Nanobody variants against the C2 domain of mouse DOCK7

The binder, a 119-residue nanobody, covered a patch of loops and adjoining strands on the C2 DOCK-type domain of mouse Dedicator of cytokinesis protein 7. This surface mixed charged, aromatic and small hydrophobic side chains with exposed backbone. All structures and binding outcomes here came from a model, and none was measured.

Target sequence: RNLLYIYPQSLNFANRQGSARNITVKVQFMYGEDPSNAMPVIFGKSSCSEFSKEAYTAVVYHNRSPDFHEEIKVKLPATLTDHHHLLFTFYHVSCQQKQNTPLETPVGYTWIPMLQNGRLKTGQFCLPVSLEKPPQAYSVLSPEVPLPGMKWVDNHKGVFNVEVVAV

Starting binder: EVQLVESGGGLVQAGGSLRLSCAASGFVELDRQQYWYRQAPGKQRVVVASIYPARYLFYSNSVKGRFTISRDNAKNTVYLQMNSLKPEDTAVYYCARRGPNYTYYHPHWGQGTQVTVSS

Structure prediction before any mutation:
């Protein structure tokens, strides 16, 4: 069966300017670059009959370099293209939230293309994290290559450790 | 609704052992990720061990080889066996559990149990 397990492990934002210290990571399986194109392929609902378009790591308060060590299970589509990728969006969660809604501020972005040379891209990664939303055509590119005009946490150094395992 | 209650903390001499328990009431699903965190005075709350539903256990480098996380599904209880304790292990230990789906990033926390390791 084509299952994907994603293990967000750790993040190092010690050298990120700003106040991000209550950090969660949103994980989405994407087709194309539009944020609305998150695929409903993530296991995680209390009912086992429904898939989610997203999953979040547990928030770790007051830690700029959190250890997550989460497990996220994904059902792979039968056919993968160069536009399929994992998108990681990092949020700061504010303690000053309104009663009905937490205040979430995006503080970084990174991604993993699902295919490299026609093969499923798996293994251990230490990814750089962009300070800004990726450009419109990012889904066919790798964050490991600096893109013109983008700003990166810690000058493009790898700061996000994540493992991807296919089963 | 899930309520987590830690027990088994206390005062112990260096080199000694303690077993922490985290009893869950109002259980919905046991196949969710469960954790032990600790918070030493003046320090950040950090994960020390977790038990994944599908694959493997995690231990922080500071406790690897000395601590063992386990669970008993019949009792809805997660354990942390702590051996060869050091003064650096002194902290409030919290268990945590993910909610029923991953769109909610606030884990359920227990109240904490104090572990004090005398030199």
């Amino acid at each position: 069966r084509n299952l994907l397990y994603i293990y967000p492990q750790s993040l190092n934002f010690a050298n990120r300017q700003g106040s991000a210290r209550n950090i969660t990571v949103k994980v989405q399986f994407m087709y194309g670059e539009d944020p609305s194109n998150a695929m409903p392929v993530i296991f995680g609902k209390s009912s086992c009959s429904e898939f989610s378009k997203e999953a979040y790591t547990a928030v770790v308060y007051h830690n700029r370099s959190p250890d997550f060590h989460e497990e996220i299970k994904v059902k792979l589509p039968a056919t993968l293209t160069d536009h399929h990728h994992l998108l990681f969006t990092f949020y700061h969660v504010s303690c000053q939230q309104k009663q009905n809604t937490p205040l979430e501020t995006p503080v970084g972005y990174t991604w993993i293309p699902m295919l490299q040379n026609g093969r499923l891209k798996t293994g251990q990664f230490c990814l750089p994290v962009s300070l800004e939303k990726p450009p419109q055509a990012y889904s066919v590119l790798s964050p490991e290559v600096p893109l013109p005009g983008m700003k990166w946490v810690d000058n493009h150094k790898g700061v996000f450790n994540v493992e991807v395992v296919a089963v | 609704e899930v309520q987590l209650v830690e027990s088994g903390g206390g005062l112990v001499q260096a080199g000694g052992s303690l077993r922490l328990s985290c009893a869950a009431s109002g259980f919905v699903e046991l196949d969710r990720q469960q954790y032990w965190y600790r918070q030493a005075p003046g320090k950040q709350r950090v994960v020390v061990a977790s038990i994944y539903p599908a694959r493997y256990l995690f231990y922080s480098n500071s406790v690897k080889g000395r601590f063992t996380i386990s669970r008993d599904n019949a009792k809805n209880t997660v354990y942390l066996q702590m051996n060869s304790l050091k003064p650096e292990d002194t902290a409030v230990y919290y268990c945590a559990r993910r909610g029923p789906n991953y769109t909610y990033y606030h884990p359920h926390w227990g109240q904490g149990t104090q572990v004090t390791v005398s030199s």

Numbering is sequential along each chain and follows no antibody scheme. Each trial changed the best binder so far, called the parent.

1. E29L/Q33H/A54F/R55Y changed CDR1 and CDR2. Binder Gln33 had hydrogen-bonded to the backbone of target His69 and Glu71, and binder Ala54 had touched target Tyr5 and Glu71. Predicted binding showed no real change, and the parent was kept. The histidine bonded to target Glu70 and Glu71, and the phenylalanine reached target Lys73, apparently an even exchange of contacts.

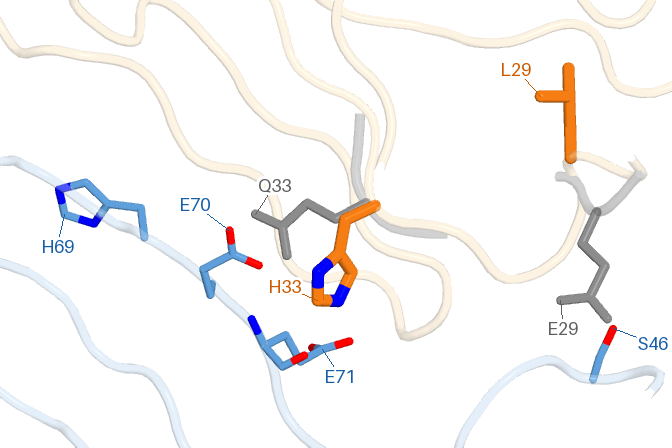
Q33H and E29L near target Ser46 and His69 to Glu71, with old side chains gray, new ones orange and target residues blue. These views use one predicted model apiece and draw its polar contacts as dashes; the text follows the consensus of the predictions, so the two can differ.

2. In E29H/Y35K/P53N/R98K, binder Tyr35 had hydrogen-bonded to target Glu70, while CDR3 Arg98 had formed a salt bridge with that glutamate and bonded to the target Tyr56 backbone. The changes made predicted binding far weaker. No reliable pose emerged, leaving the cause unresolved.

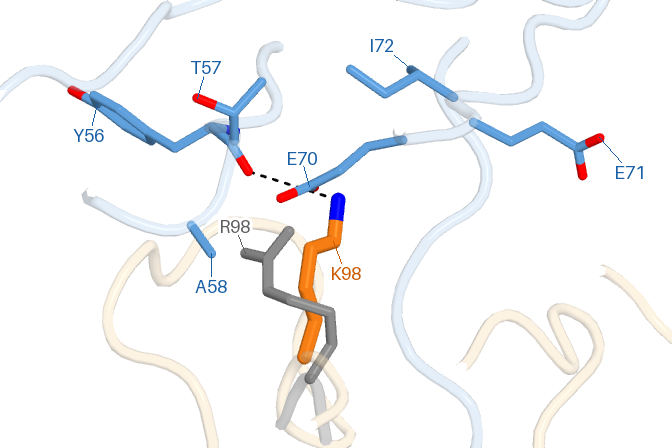
R98K with target Tyr56 to Ala58 and Glu70 to Ile72.

3. R32Y/R55G/Y105L altered all three CDRs. Binder Arg32 had bonded to the target Gly44 backbone, and binder Tyr105 had lain against target Thr24, Tyr56, Val59, Val93 and Glu104. Modelled binding worsened sharply, and the binder could not be placed with confidence. Leucine may have covered that largely hydrophobic patch poorly, although its effect was not isolated.

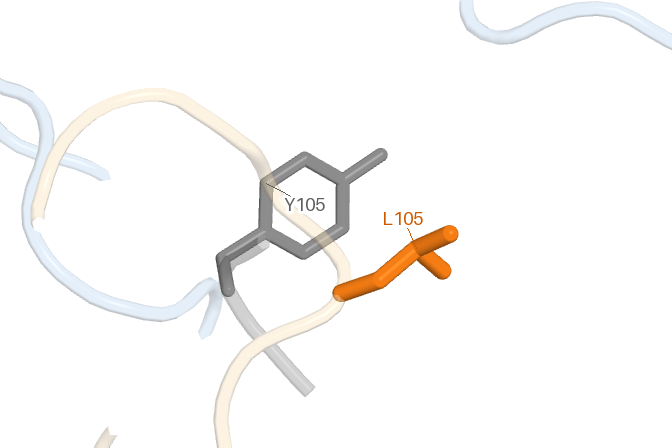
Y105L, with the old binder laid onto the new pose.

4. In R32Y/A54S/T103I, binder Arg32 had contacted target Gly44, CDR2 Ala54 had bonded through its backbone to target Glu71, and CDR3 Thr103 had only grazed the surface. The variant was predicted to bind better and became the parent. Serine added a side-chain hydrogen bond to target Glu71, a plausible source of the gain, since neither other new residue made firm contact.

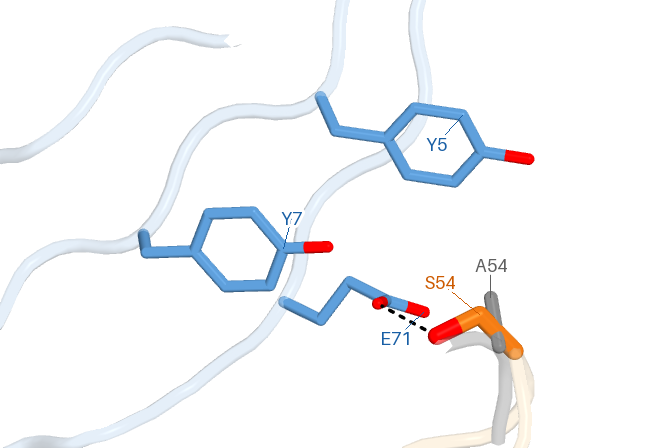
A54S with target Tyr5, Tyr7 and Glu71.

5. P100W/I103V/Y105N changed CDR3, where Pro100 had rested on target Gly44 and Lys45 and binder Tyr105 had covered the patch around target Val59. Our model estimated that binding was greatly diminished. Tryptophan kept the proline's contacts and valine met target Tyr56, but asparagine scarcely reached the target and the pose shifted. Uncovering the patch was the likely cost.

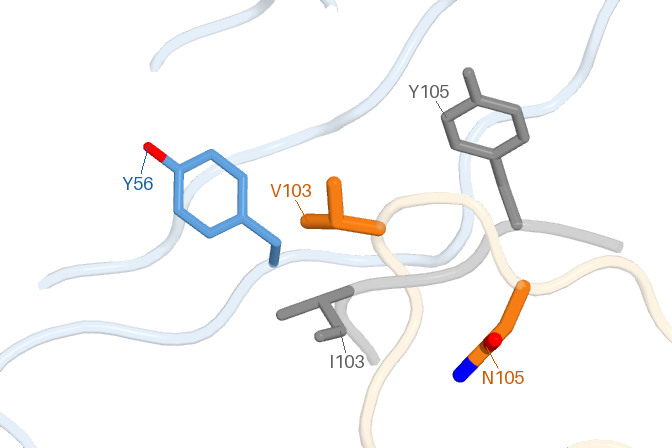
Y105N and I103V near target Tyr56, with the old binder laid onto the new pose.

6. In Y52F/G99E/P100Y/Y102G, CDR2 Tyr52 had sat against target Tyr7 and His69 to Glu71, and CDR3 Tyr102 had paired its backbone with that of target Tyr56. The predicted change was a slight decrease in binding. Phenylalanine preserved the packing without the tyrosine's hydrogen bond, while glycine made no lasting contact and the pose moved. A more flexible CDR3 may have been responsible.

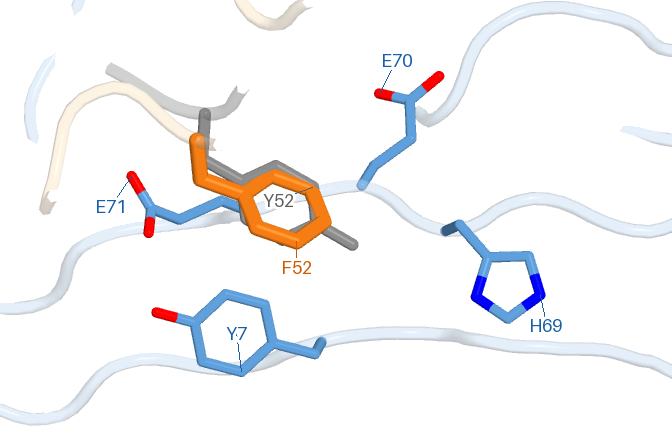
Y52F with target Tyr7 and His69 to Glu71.

7. Q33G/P100Y/I103G replaced binder Gln33, which had contacted target Glu70 and the Glu71 backbone, along with the proline on target Gly44 and Lys45. The changes made computed binding slightly weaker. None of the new residues held a contact and the pose shifted, suggesting a modest loss of anchoring.

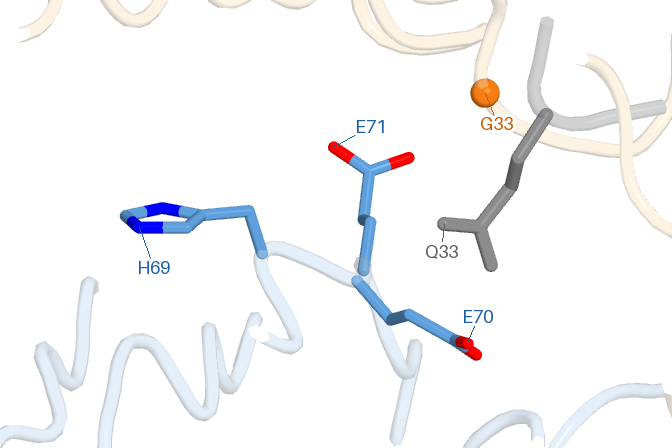
Q33G with target His69, Glu70 and Glu71.

8. R98I alone removed the CDR3 arginine that had paired with target Glu70 and contacted target Tyr56 to Ala58. Predicted binding worsened greatly, and no dependable pose was found. Isoleucine cannot form a salt bridge or side-chain hydrogen bond, and this parent apparently relied on those links.

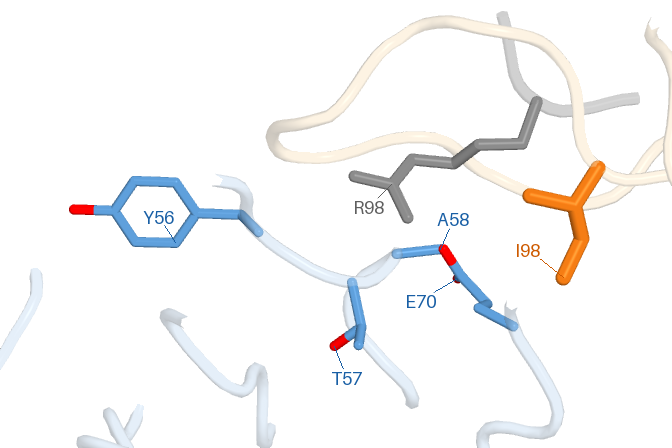
R98I with target Tyr56 to Ala58 and Glu70.

9. Y52F/Y56R/R98I/G99E combined the same arginine replacement with changes to the uninvolved binder Gly99 and two CDR2 tyrosines, both of which had touched target Tyr7. The variant was predicted to bind better and became the parent. Binder Arg56 stayed against target Tyr7 and added a salt bridge to target Glu163, phenylalanine retained its predecessor's packing, and isoleucine met target Ala58. The new salt bridge may have compensated for the lost one, making a previously damaging change tolerable.

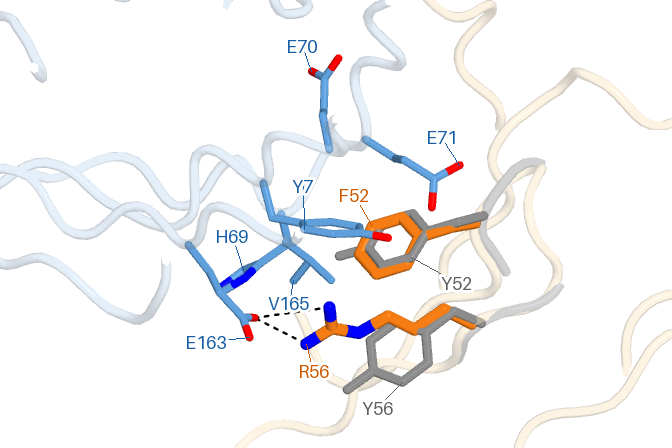
Y52F and Y56R with target Tyr7, His69 to Glu71, Glu163 and Val165.

10. In P53K/I98F/Y105V/P107M, binder Pro53 had touched target Glu71, and binder Ile98 and Pro107 had touched target Ala58. Binder Tyr105 by now only skimmed the surface. Our model estimated that binding was essentially unchanged, so the parent stayed. Lysine bonded to target Gly44 and Ser46, and valine and methionine met target Ala58, but phenylalanine found no partner. Gains and losses probably cancelled.

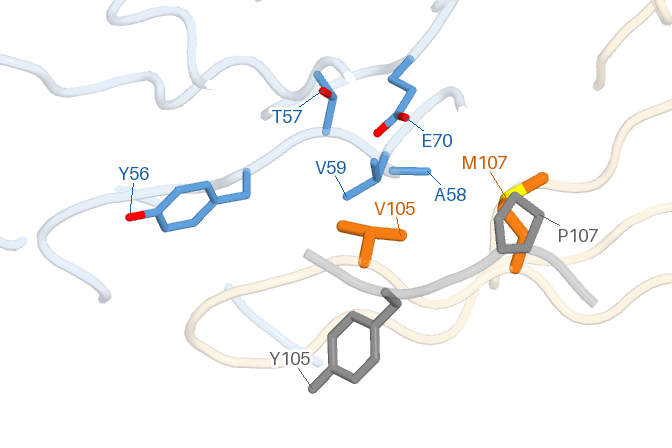
Y105V and P107M with target Tyr56 to Val59 and Glu70.

11. F52Y/R56S/I103D/P107S restored a CDR2 tyrosine and replaced the binder residues contacting target Glu163, Tyr56 and Ala58. The predicted change in binding was negligible, and the parent was retained. Tyrosine packed as phenylalanine had, while the other three made little or no contact. The contacts did not explain why these losses were tolerated.

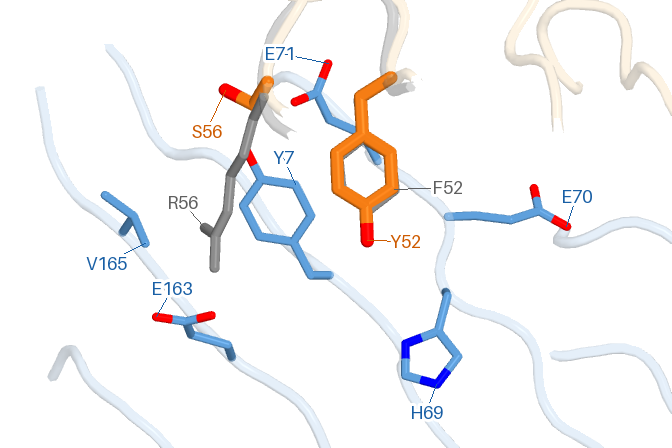
F52Y and R56S with target Tyr7, His69 to Glu71, Glu163 and Val165.

12. P100Y replaced a CDR3 proline that no longer held any target contact. It made modelled binding no different and was not carried forward. The tyrosine lay against target Phe43, Gly44, Glu71 and Ile72 and bonded to the target Lys73 backbone. Binder Tyr35 and Gln44 lost hydrogen bonds to the target backbone, which may have offset the added surface.

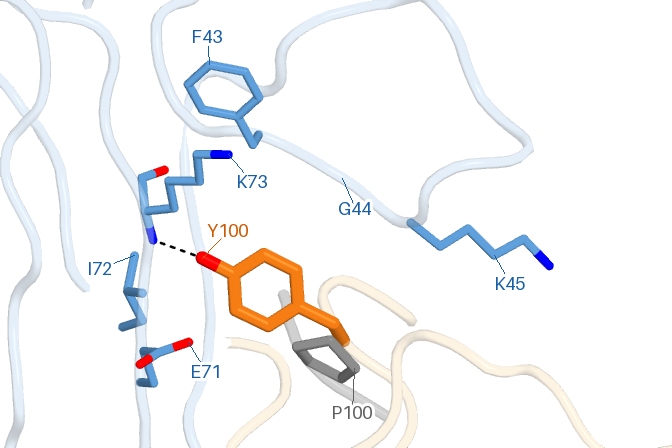
P100Y with target Phe43 to Lys45 and Glu71 to Lys73.

13. In D31Q/F52G/F58S/Y104T, binder Asp31 had contacted target Lys45 and Ser46, both CDR2 phenylalanines had touched target His69, and CDR3 Tyr104 had covered target Val93, Leu103 and Glu104. Predicted binding worsened. Serine bonded to target His69, but the other replacements only brushed the target and the pose shifted. Removing three aromatic rings probably cost too much packing.

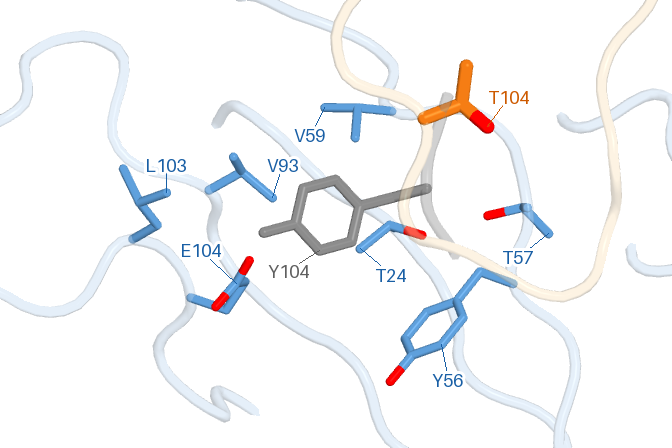
Y104T with target Thr24, Val59, Val93, Leu103 and Glu104 among the residues drawn.

14. In Y35L/I98Y/I103K, binder Tyr35 had bonded to the backbone of target Phe68 and His69, and the two CDR3 isoleucines had touched target Ala58 and Tyr56. The variant was expected to bind about equally and was not adopted. Leucine lost contact, tyrosine met target Glu70, and lysine kept target Tyr56 while forming a salt bridge with target Glu104, perhaps balancing the lost bonds.

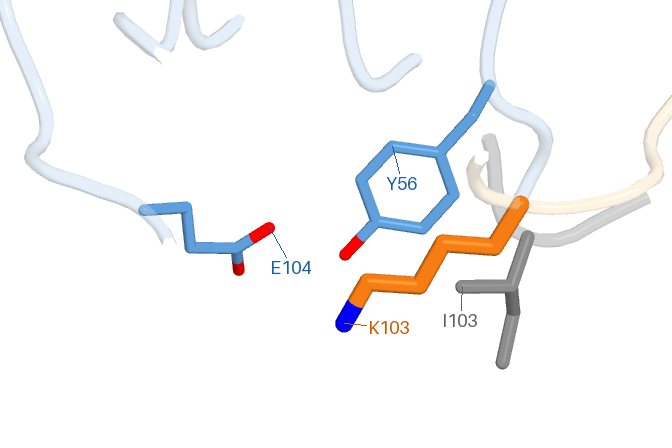
I103K with target Tyr56 and Glu104.

15. In Q33D/N101M/H106F, binder Gln33 had lain against target Glu70, while CDR3 Asn101 and His106 had hydrogen-bonded to the target Phe43 backbone and target Tyr61, respectively. Our model estimated that binding was diminished. Aspartate gained a salt bridge with target Lys45 but sat close to the negative Glu70, and both CDR3 bonds disappeared. Charge repulsion and lost polar contacts could each have contributed.

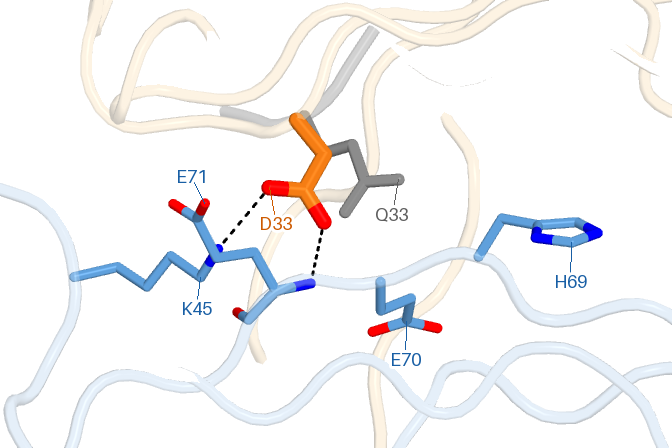
Q33D with target Lys45 and His69 to Glu71.

16. Y105S replaced a CDR3 tyrosine that, in this parent, only grazed target Ala58 and Val59. The predicted change was an increase in binding, and the variant became the parent. Serine itself made almost no contact, but binder Asn101 and Tyr102 gained backbone hydrogen bonds with target Tyr56, while binder Ile103 and Tyr104 covered the patch around target Val59. Removing a bulky ring that was no longer engaged probably let the loop settle.

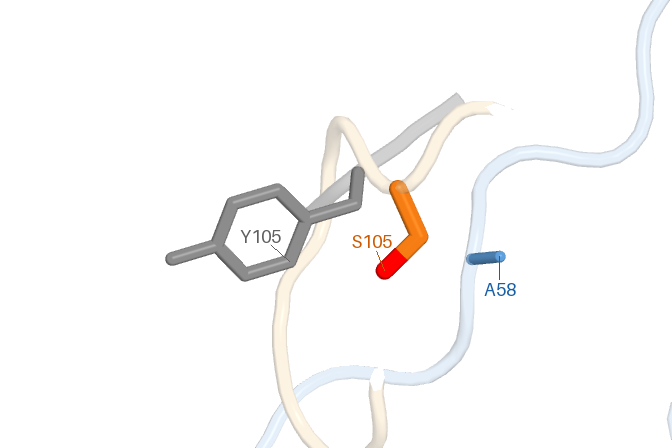
Y105S with target Ala58.

17. In D31T/F52T/F58Q/Y104F, binder Asp31 had bonded to target Ser46, the two CDR2 rings had together covered target Tyr7 and His69 to Glu71, and binder Tyr104 had bonded to target Glu104. The changes made predicted binding far weaker. Binder Thr52 reached only target Glu71, and the hydrogen bonds from positions 31 and 104 were lost, although glutamine bonded to the target His69 backbone. Reduced aromatic packing in CDR2 was a likely contributor, as in trial 13.

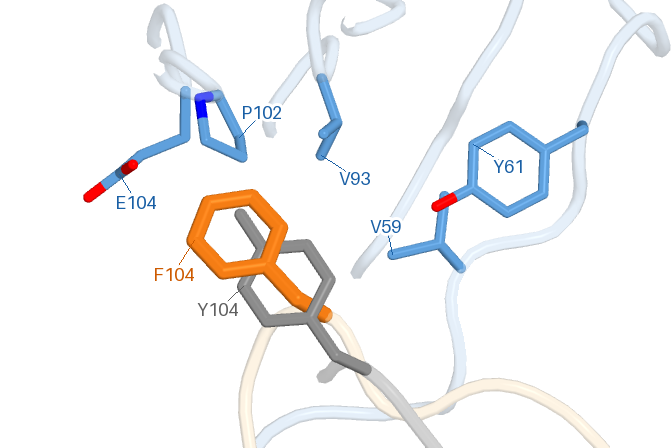
Y104F with target Val59, Tyr61, Val93, Pro102 and Glu104.

18. R56N replaced the CDR2 arginine that had lain against target Tyr7 and paired with target Glu163. The variant was predicted to bind far worse. The shorter, neutral asparagine hydrogen-bonded to target Tyr7 but formed no salt bridge, and some CDR3 bonds to the target backbone also vanished. The salt bridge probably mattered in this parent, although its loss had been tolerated alongside other changes in trial 11.

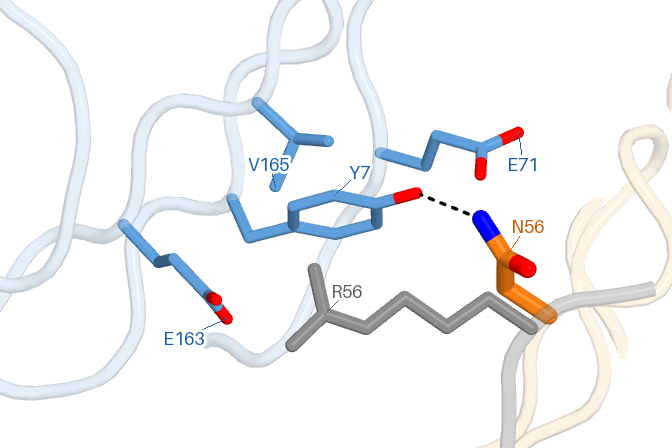
R56N with target Tyr7, Glu71, Glu163 and Val165.

19. In V28T/N101S/I103G/Y104L, binder Val28 had made no contact, binder Asn101 and Ile103 had paired with the backbone of target Tyr56 and Val59, and binder Tyr104 had bonded to target Glu104. Modelled binding worsened. Leucine still covered target Val59 and Val93, but serine and glycine hardly met the target. Hydrophobic packing alone apparently could not replace the loop's hydrogen bonds.

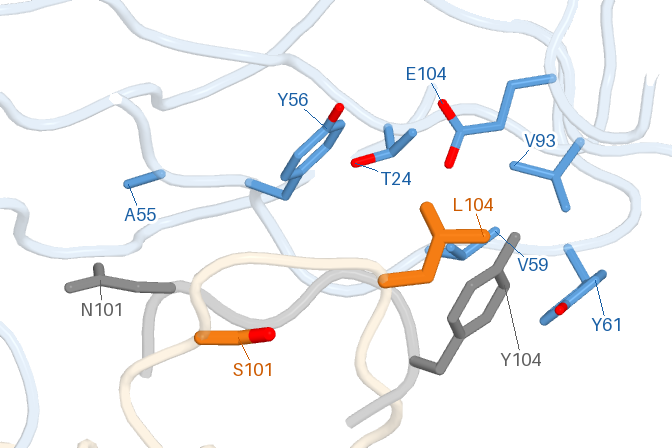
Y104L and N101S with target Thr24, Ala55, Tyr56, Val59, Tyr61, Val93 and Glu104.

The best design came from trial 16 and carried R32Y/Y52F/A54S/Y56R/R98I/G99E/T103I/Y105S, accumulated in trials 4, 9 and 16. It was predicted to bind far better than the starting binder, with a confidently modelled interface.

Final binder: EVQLVESGGGLVQAGGSLRLSCAASGFVELDYQQYWYRQAPGKQRVVVASIFPSRRLFYSNSVKGRFTISRDNAKNTVYLQMNSLKPEDTAVYYCARIEPNYIYSHPHWGQGTQVTVSS

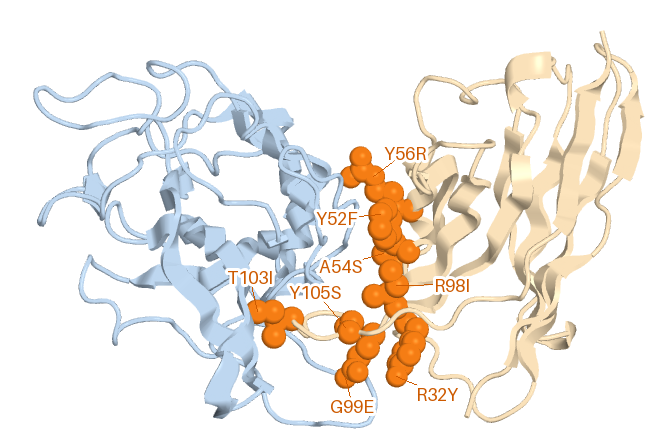
The final complex, with the target pale blue, the binder pale orange and side chains that differ from the start as orange spheres.

The predictions favored a binder anchored in two regions. In CDR2, they favored an aromatic ring at position 52 against target Tyr7 and His69 to Glu71, another at 58 beside target His69, a small hydrogen-bond donor at 54 for target Glu71, and arginine at 56 to reach target Glu163. In CDR3, they favored backbone pairing of positions 101 to 103 with target Tyr56 and Val59, supported by a hydrophobic side chain at 103 and tyrosine at 104. A small residue at 105 helped once its neighbors could cover the patch around target Val59 and Val93. Binder Asp31, Gln33 and Glu99 added polar links to target Ser46, Glu71 and Lys45, respectively.

The predictions disfavored variants that shrank the CDR2 rings at 52 and 58, put glycine at 102 or 103, or placed an acid beside target Glu70, although those changes were only tested in combinations. Removing a salt-bridging arginine as a lone change was very costly both times, whereas simply adding contacts at position 100 brought no predicted gain.